Student: What surface does this minibinder cover on its target, small ribosomal subunit protein bS6 from Bacillota?

Target sequence: MNKYELALVVSAKIEDDARTATVEKAKEYITRAGGTVTEVEDWGKKKLAYEVQKMSEAYYYFIQFDAEPTVPAEVEQDVRIMDNVLRFLVVRKDEK

Starting binder: SKMERLREEYAGKIKELLERGDYEGFEEVMEYLFAQVPGSAEDLRALIAYARRLYKEYGPKSKEARRAAIAIMIIASDLLAQQ

Here is the predicted structure of the unmutated complex.
């Protein structure tokens, strides 16, 4: 059982209800794969300067979850094809 | 690599910014370092590795530091995937 964080970058061009549904679906992908969501952190709307070619606003969510090591790959496969997710990353939090 | 040399050169400043909670300053320095890296896969992997170390060291201390480090990892990973 490891601790992970899913960073989810969601389009700012959709309405609040659709954005909320997107986050809830990502949580569902985690639980369907056998993970347990422990916290959802809402960082709000941000514009990151690191993106040299395009500077766009997006909503940033950080979903904390506990899972067996096989779960992150399943979550990544499901999240990758979500329509309103611009970028994502799964990081192991308790890595030495 | 060039990223490793730049990391060593700016490591003291980066630590100072993170410890005093100046996350805007941290992002500016990381943006500068990003602009200096030619975008090779080697340099992008070095940047990802460095951001992961910052994530591990400062993530438990501050949500802002954790979020900034993971944002760098997201962007660098995206650029690497475009190689």
């Amino acid at each position: 059982m490891n601790k992970y964080e899913l960073a989810l970058v969601v389009s700012a061009k959709i309405e609040d209800d659709a954005r909320t549904a997107t986050v809830e679906k990502a949580k569902e992908y985690i639980t369907r794969a056998g993970g347990t969501v422990t916290e959802v952190e809402d960082w709000g709307k941000k514009k990151l300067a690191y993106e040299v070619q395009k500077m766009s606003e997006a909503y940033y969510y950080f979903i904390q979850f506990d899972a067996e090591p096989t779960v992150p790959a399943e979550v990544e496969q499901d999240v990758r094809i979500m329509d309103n997710v611009l970028r994502f990353l799964v990081v192991r939090k308790d890595e030495k | 690599s060039k990223m490793e040399r730049l990391r060593e050169e700016y490591a003291g400043k980066i630590k100072e910014l993170l410890e005093r909670g100046d996350y805007e300053g941290f992002e500016e320095v990381m943006e500068y370092l990003f602009a200096q890296v030619p975008g090779s896969a080697e340099d992008l992997r070095a940047l990802i590795a460095y951001a992961r170390r910052l994530y591990k060291e400062y993530g438990p201390k501050s949500k802002e530091a954790r979020r900034a480090a993971i944002a760098i990892m997201i962007i660098a990973s995206d650029l690497l995937a475009q190689q």

Tutor: It covers a sheet of strands and nearby loops, where hydrophobic and aromatic side chains lie among charged ones. All structures and outcomes here are computed predictions, untested by experiment. Each variant is compared with the reference, the best design up to that point.

Student: In binder helix 4, I75 rests against target L48 and Y50. What does I75→D do?

Tutor: Predicted binding is much stronger, and this becomes the reference. D75 forms a salt bridge with target R87, a hydrogen bond to Y60 and a backbone hydrogen bond with Y50. The site probably suits a carboxylate that can engage these polar partners.

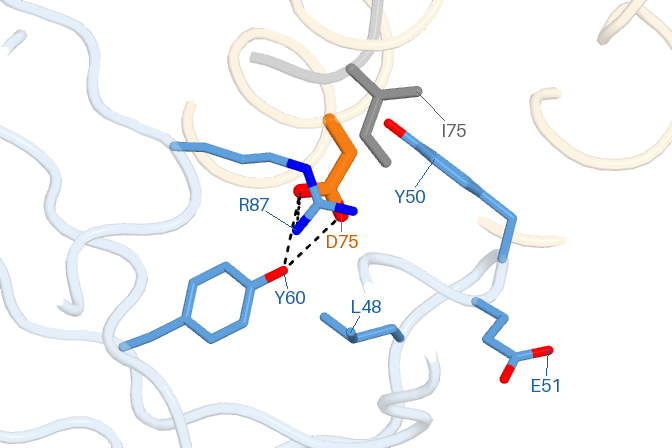
I75→D near target L48, Y50, Y60 and R87, with the old side chain gray, the new one orange and target residues blue. Only one of the repeated predictions is pictured each time, with dashes for its possible hydrogen bonds; the text goes by what most predictions agree on, which may be fewer bonds.

Student: Binder K63, also in helix 4, forms a salt bridge with target E39. How does K63→Y fare?

Tutor: It ranks far worse. The tyrosine touches and hydrogen-bonds to target E41 instead, while binder Y55 loses its hydrogen bond to target E5. A positive charge seems better suited to this acidic patch.

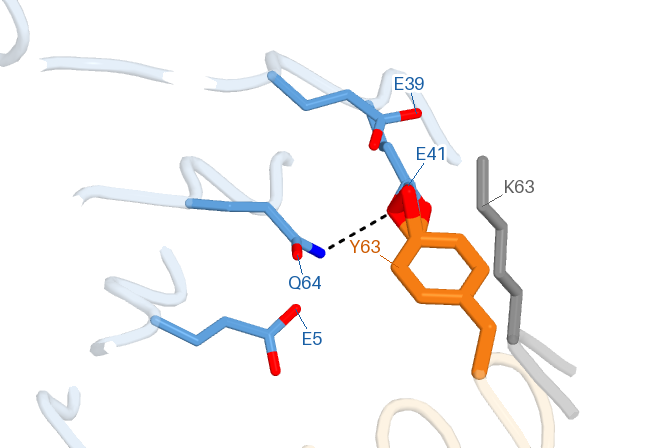
K63→Y beside target E5, E39 and E41.

Student: In binder helix 2, E27 lies against target W43. What about E27→I?

Tutor: The mutation is predicted to be neutral and is not kept. Isoleucine makes no lasting target contact, which suggests that the glutamate's contact contributes little.

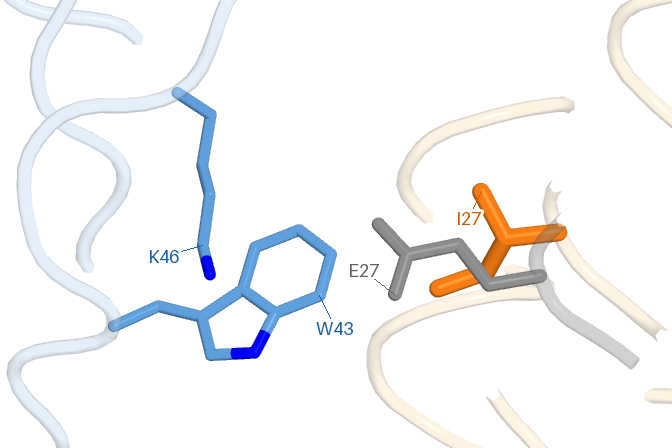
E27→I with target W43 and K46.

Student: Binder R66 in helix 4 forms salt bridges with target E5 and E41. What happens with R66→I?

Tutor: Predicted binding is far weaker. The binder can no longer be placed reliably, so its contacts cannot be read. Presumably a short hydrocarbon cannot replace a long, positive side chain between two carboxylates.

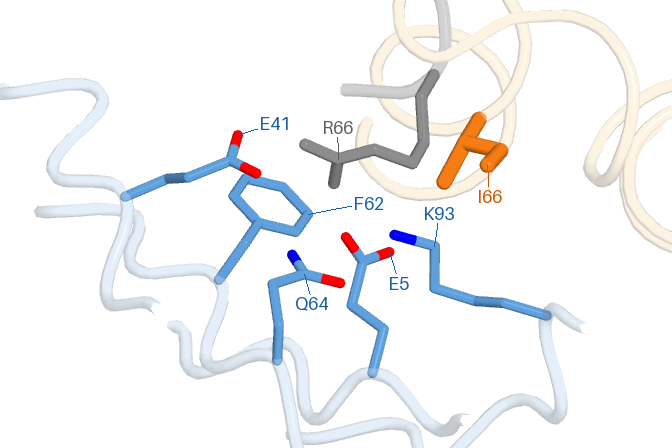
R66→I near target E5, E41 and F62.

Student: Further along that helix, I74 touches target A7, R87, F88 and L89. And I74→K?

Tutor: That is expected to reduce affinity sharply. No dependable arrangement of the complex emerges. A likely cause is the cost of burying a charge in a largely hydrophobic site, beside the target's positive R87.

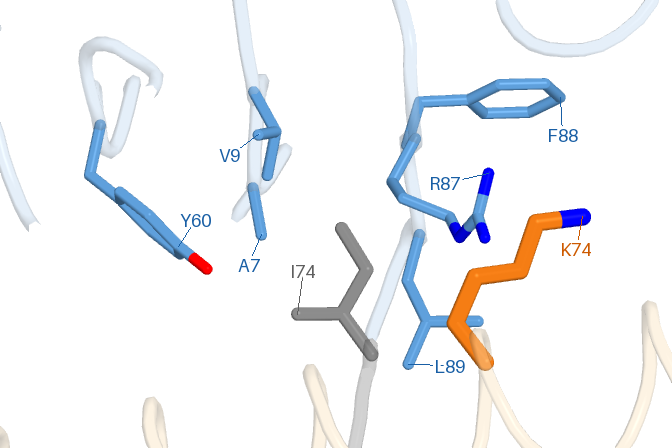
I74→K among target A7, V9, R87, F88 and L89.

Student: Binder I70, in helix 4, sits against target E5, A7, F62 and V91. How does I70→T compare?

Tutor: It ranks worse. Threonine keeps the contact with target F62 and hydrogen-bonds to E5, but loses A7 and V91. The new bond apparently fails to repay the lost hydrophobic packing.

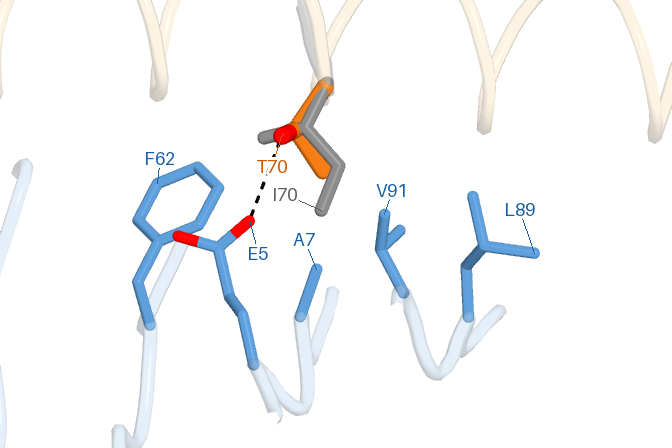
I70→T with target E5, A7, F62 and V91.

Student: In binder helix 3, K56 touches target K96 and hydrogen-bonds to its backbone. What follows from K56→N?

Tutor: Predicted binding is essentially unchanged, and the reference keeps K56. Asparagine only grazes target E95 and K96, so this attachment to the end of the chain looks dispensable.

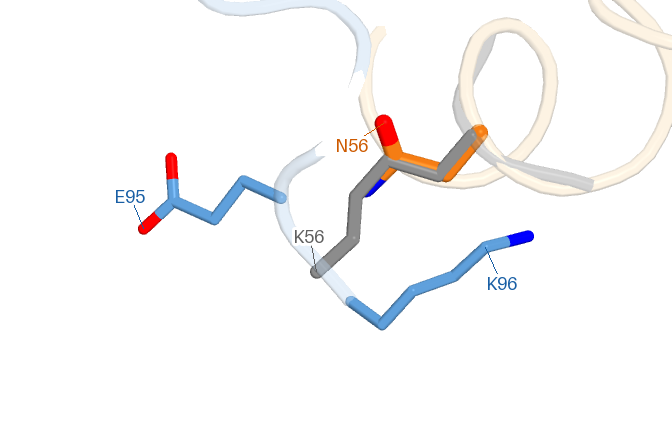
K56→N beside target E95 and K96.

Student: Binder D75 has its polar links to target Y50, Y60 and R87. What does D75→M do?

Tutor: It is predicted to be strongly deleterious. Methionine leans on target Y50, but the hydrogen bonds and salt bridge disappear. Both methionine and isoleucine trail aspartate, supporting the idea that polar pairing matters more here than hydrophobic bulk.

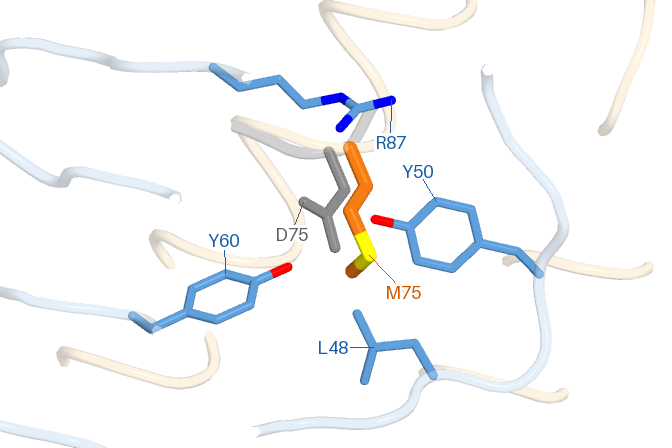
D75→M near target Y50, Y60 and R87.

Student: Back at binder I74, against target A7, R87, F88 and L89, what about I74→V?

Tutor: This variant ranks better and becomes the reference. Valine keeps those partners and adds target V9. Elsewhere, binder D75 settles against target Y60, although binder K63 loses its salt bridge. The smaller hydrophobic side chain may let the helix sit more snugly on the sheet.

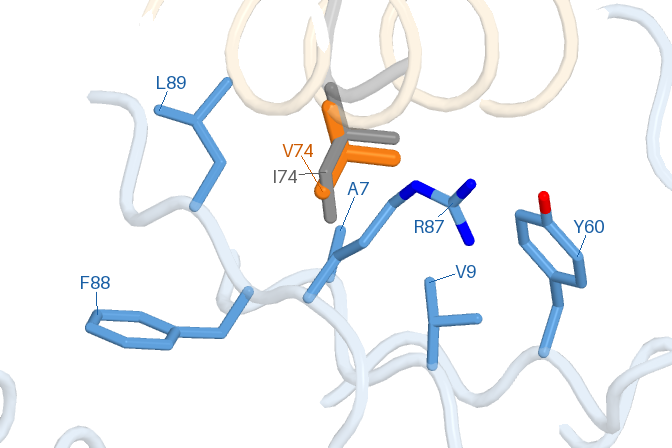
I74→V among target A7, V9, R87, F88 and L89.

Student: Binder S77, in helix 4, just brushes target L89. Does S77→A matter?

Tutor: The ranking hardly moves, so serine stays. Alanine has no persistent target contact, and the hydroxyl it removes probably does little at the interface.

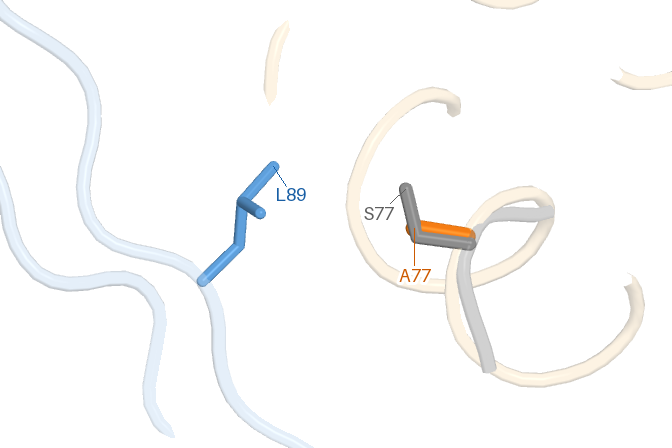
S77→A beside target L89.

Student: Binder V74 now nestles among target A7, V9, R87, F88 and L89. How does V74→W fare?

Tutor: Predicted binding is much weaker. The binder's placement becomes uncertain, plausibly because the indole ring is too large for the space. Together with lysine, isoleucine and valine, this points to a site that prefers a compact, nonpolar residue.

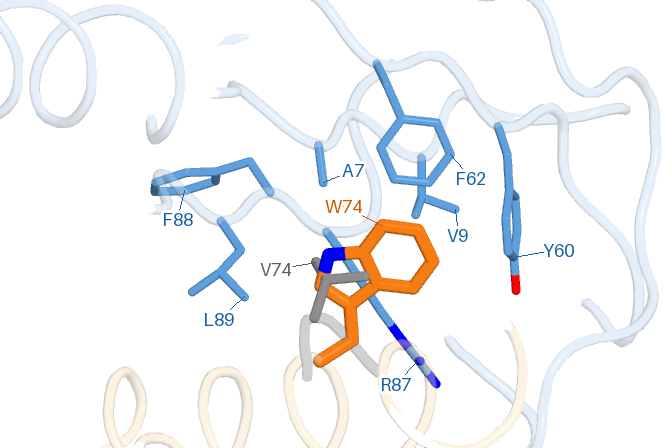
V74→W among target A7, V9, R87, F88 and L89.

Student: In binder helix 3, Y55 hydrogen-bonds to target E5 and lies against V91 and K93. What about Y55→E?

Tutor: A large reduction in affinity is expected. Glutamate holds no stable target contact, and binder I70 and M73 lose touch with target A7 and V91, respectively. Losing the ring's packing and the hydroxyl's bond is the likely cost.

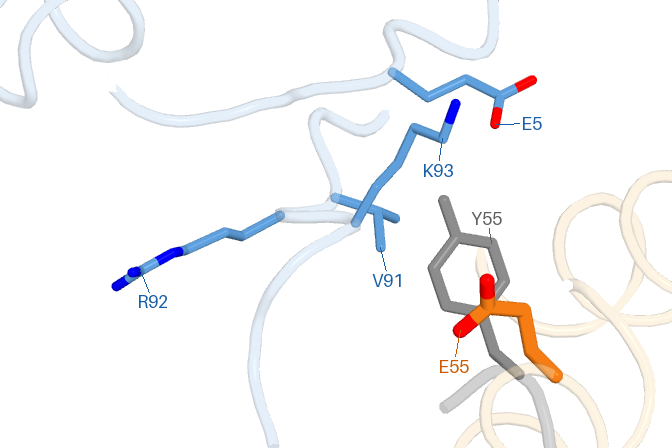
Y55→E near target E5, V91 and K93.

Student: Binder R67, in helix 4, pairs with target E41 and stretches over W43 and F62. What happens with R67→A?

Tutor: It ranks far worse. Alanine still touches both aromatic residues, but the salt bridge goes, as do contacts elsewhere, including binder I70 with target V91. Arginine probably contributes through both its charge and its length.

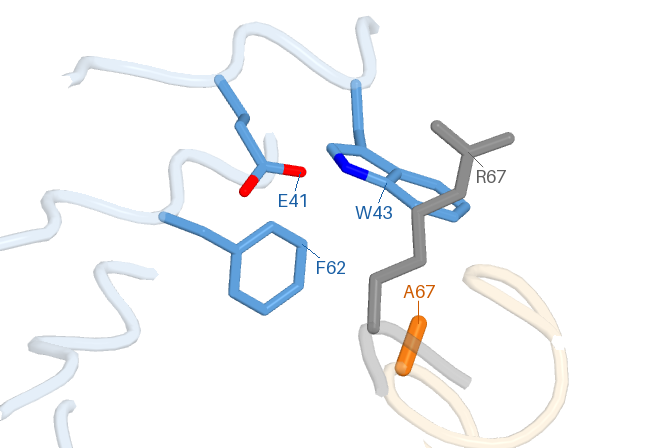
R67→A with target E41, W43 and F62.

Student: Its neighbor in the binder, A68, has no consistent target contact. And A68→I?

Tutor: The mutation is predicted to be beneficial and joins the reference. Isoleucine reaches target W43, and binder K63 regains its salt bridge with target E39, though binder D78 and L79 lose contact with target Y50. Covering more of the tryptophan's hydrophobic surface may explain the gain.

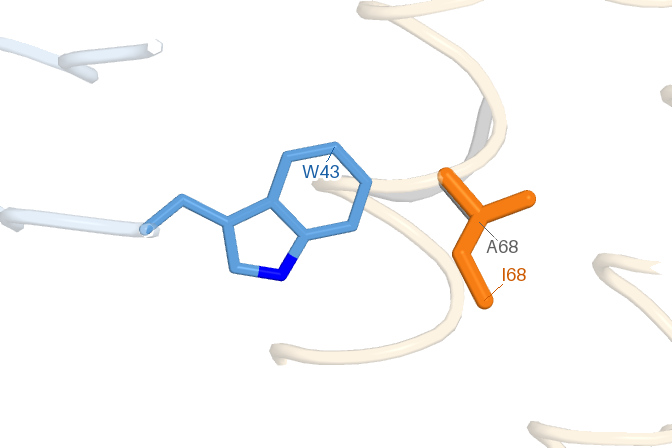
A68→I beside target W43.

Student: Binder Y55 still meets target E5, V91 and K93. How does Y55→S compare?

Tutor: Predicted binding is far weaker. Serine makes no sustained target contact, and renewed contacts from binder D78 and L79 to target Y50 do not compensate. Since uncharged serine and charged glutamate both fare poorly, the common cause is probably the loss of tyrosine's ring and reach.

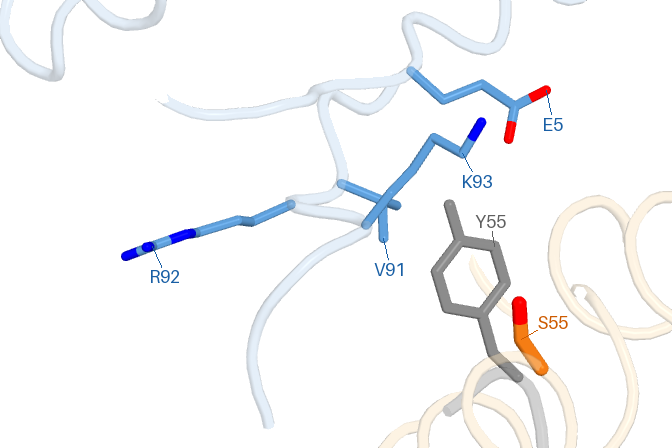
Y55→S near target E5, V91 and K93.

Student: Late in binder helix 4, D78 lies against target R87 and forms a salt bridge with it. What does D78→E do?

Tutor: It is predicted to be neutral, and the reference keeps aspartate. Glutamate still touches target R87 but lacks the salt bridge. That pairing may be secondary because binder D75 also engages the arginine.

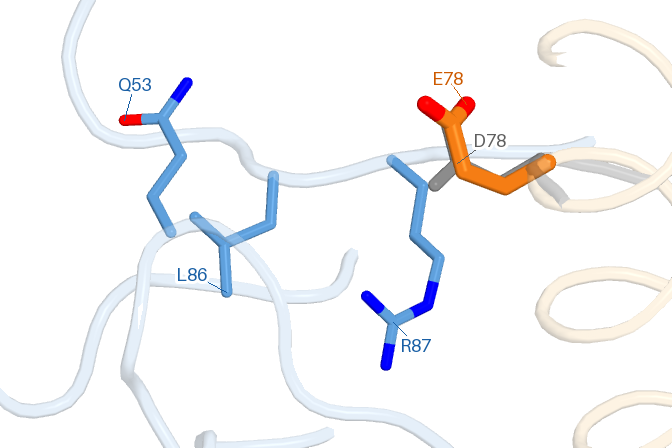
D78→E with target Q53, L86 and R87.

Student: Which design is best overall?

Tutor: The one carrying I75→D, I74→V and A68→I. It ranks far better than the start, and its interface is predicted with confidence.

Its sequence is: SKMERLREEYAGKIKELLERGDYEGFEEVMEYLFAQVPGSAEDLRALIAYARRLYKEYGPKSKEARRIAIAIMVDASDLLAQQ

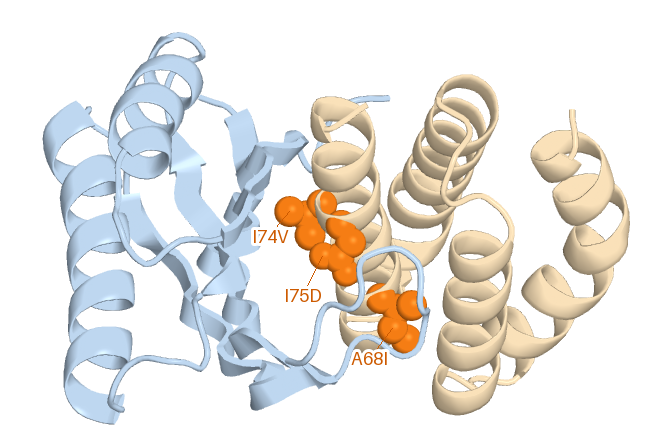
The whole final complex, with the target pale blue, the binder pale orange and side chains that differ from the start as orange spheres.

Student: So what does this target want from a binder?

Tutor: The predictions favor an interface carried mainly by binder helix 4, with a hydrophobic center sized to fit. That means isoleucine at 70 over target A7, F62 and V91, a compact valine at 74 beside target V9 and L89, and isoleucine at 68 against target W43.

Around that center, they favor matched charges. Binder K63, R66 and R67 face the target's acidic E39, E5 and E41, while binder D75 engages target R87 and Y60. From helix 3, binder Y55 supplies both an aromatic ring and a hydrogen bond to target E5. Binder positions 27, 56, 77 and 78 tolerate the mutations tried.

The predictions argue against lysine or great bulk at binder position 74, a smaller polar residue at 70 and hydrophobic residues at 75. They also disfavor giving up the tyrosine at 55 or the positive side chains at 63, 66 and 67.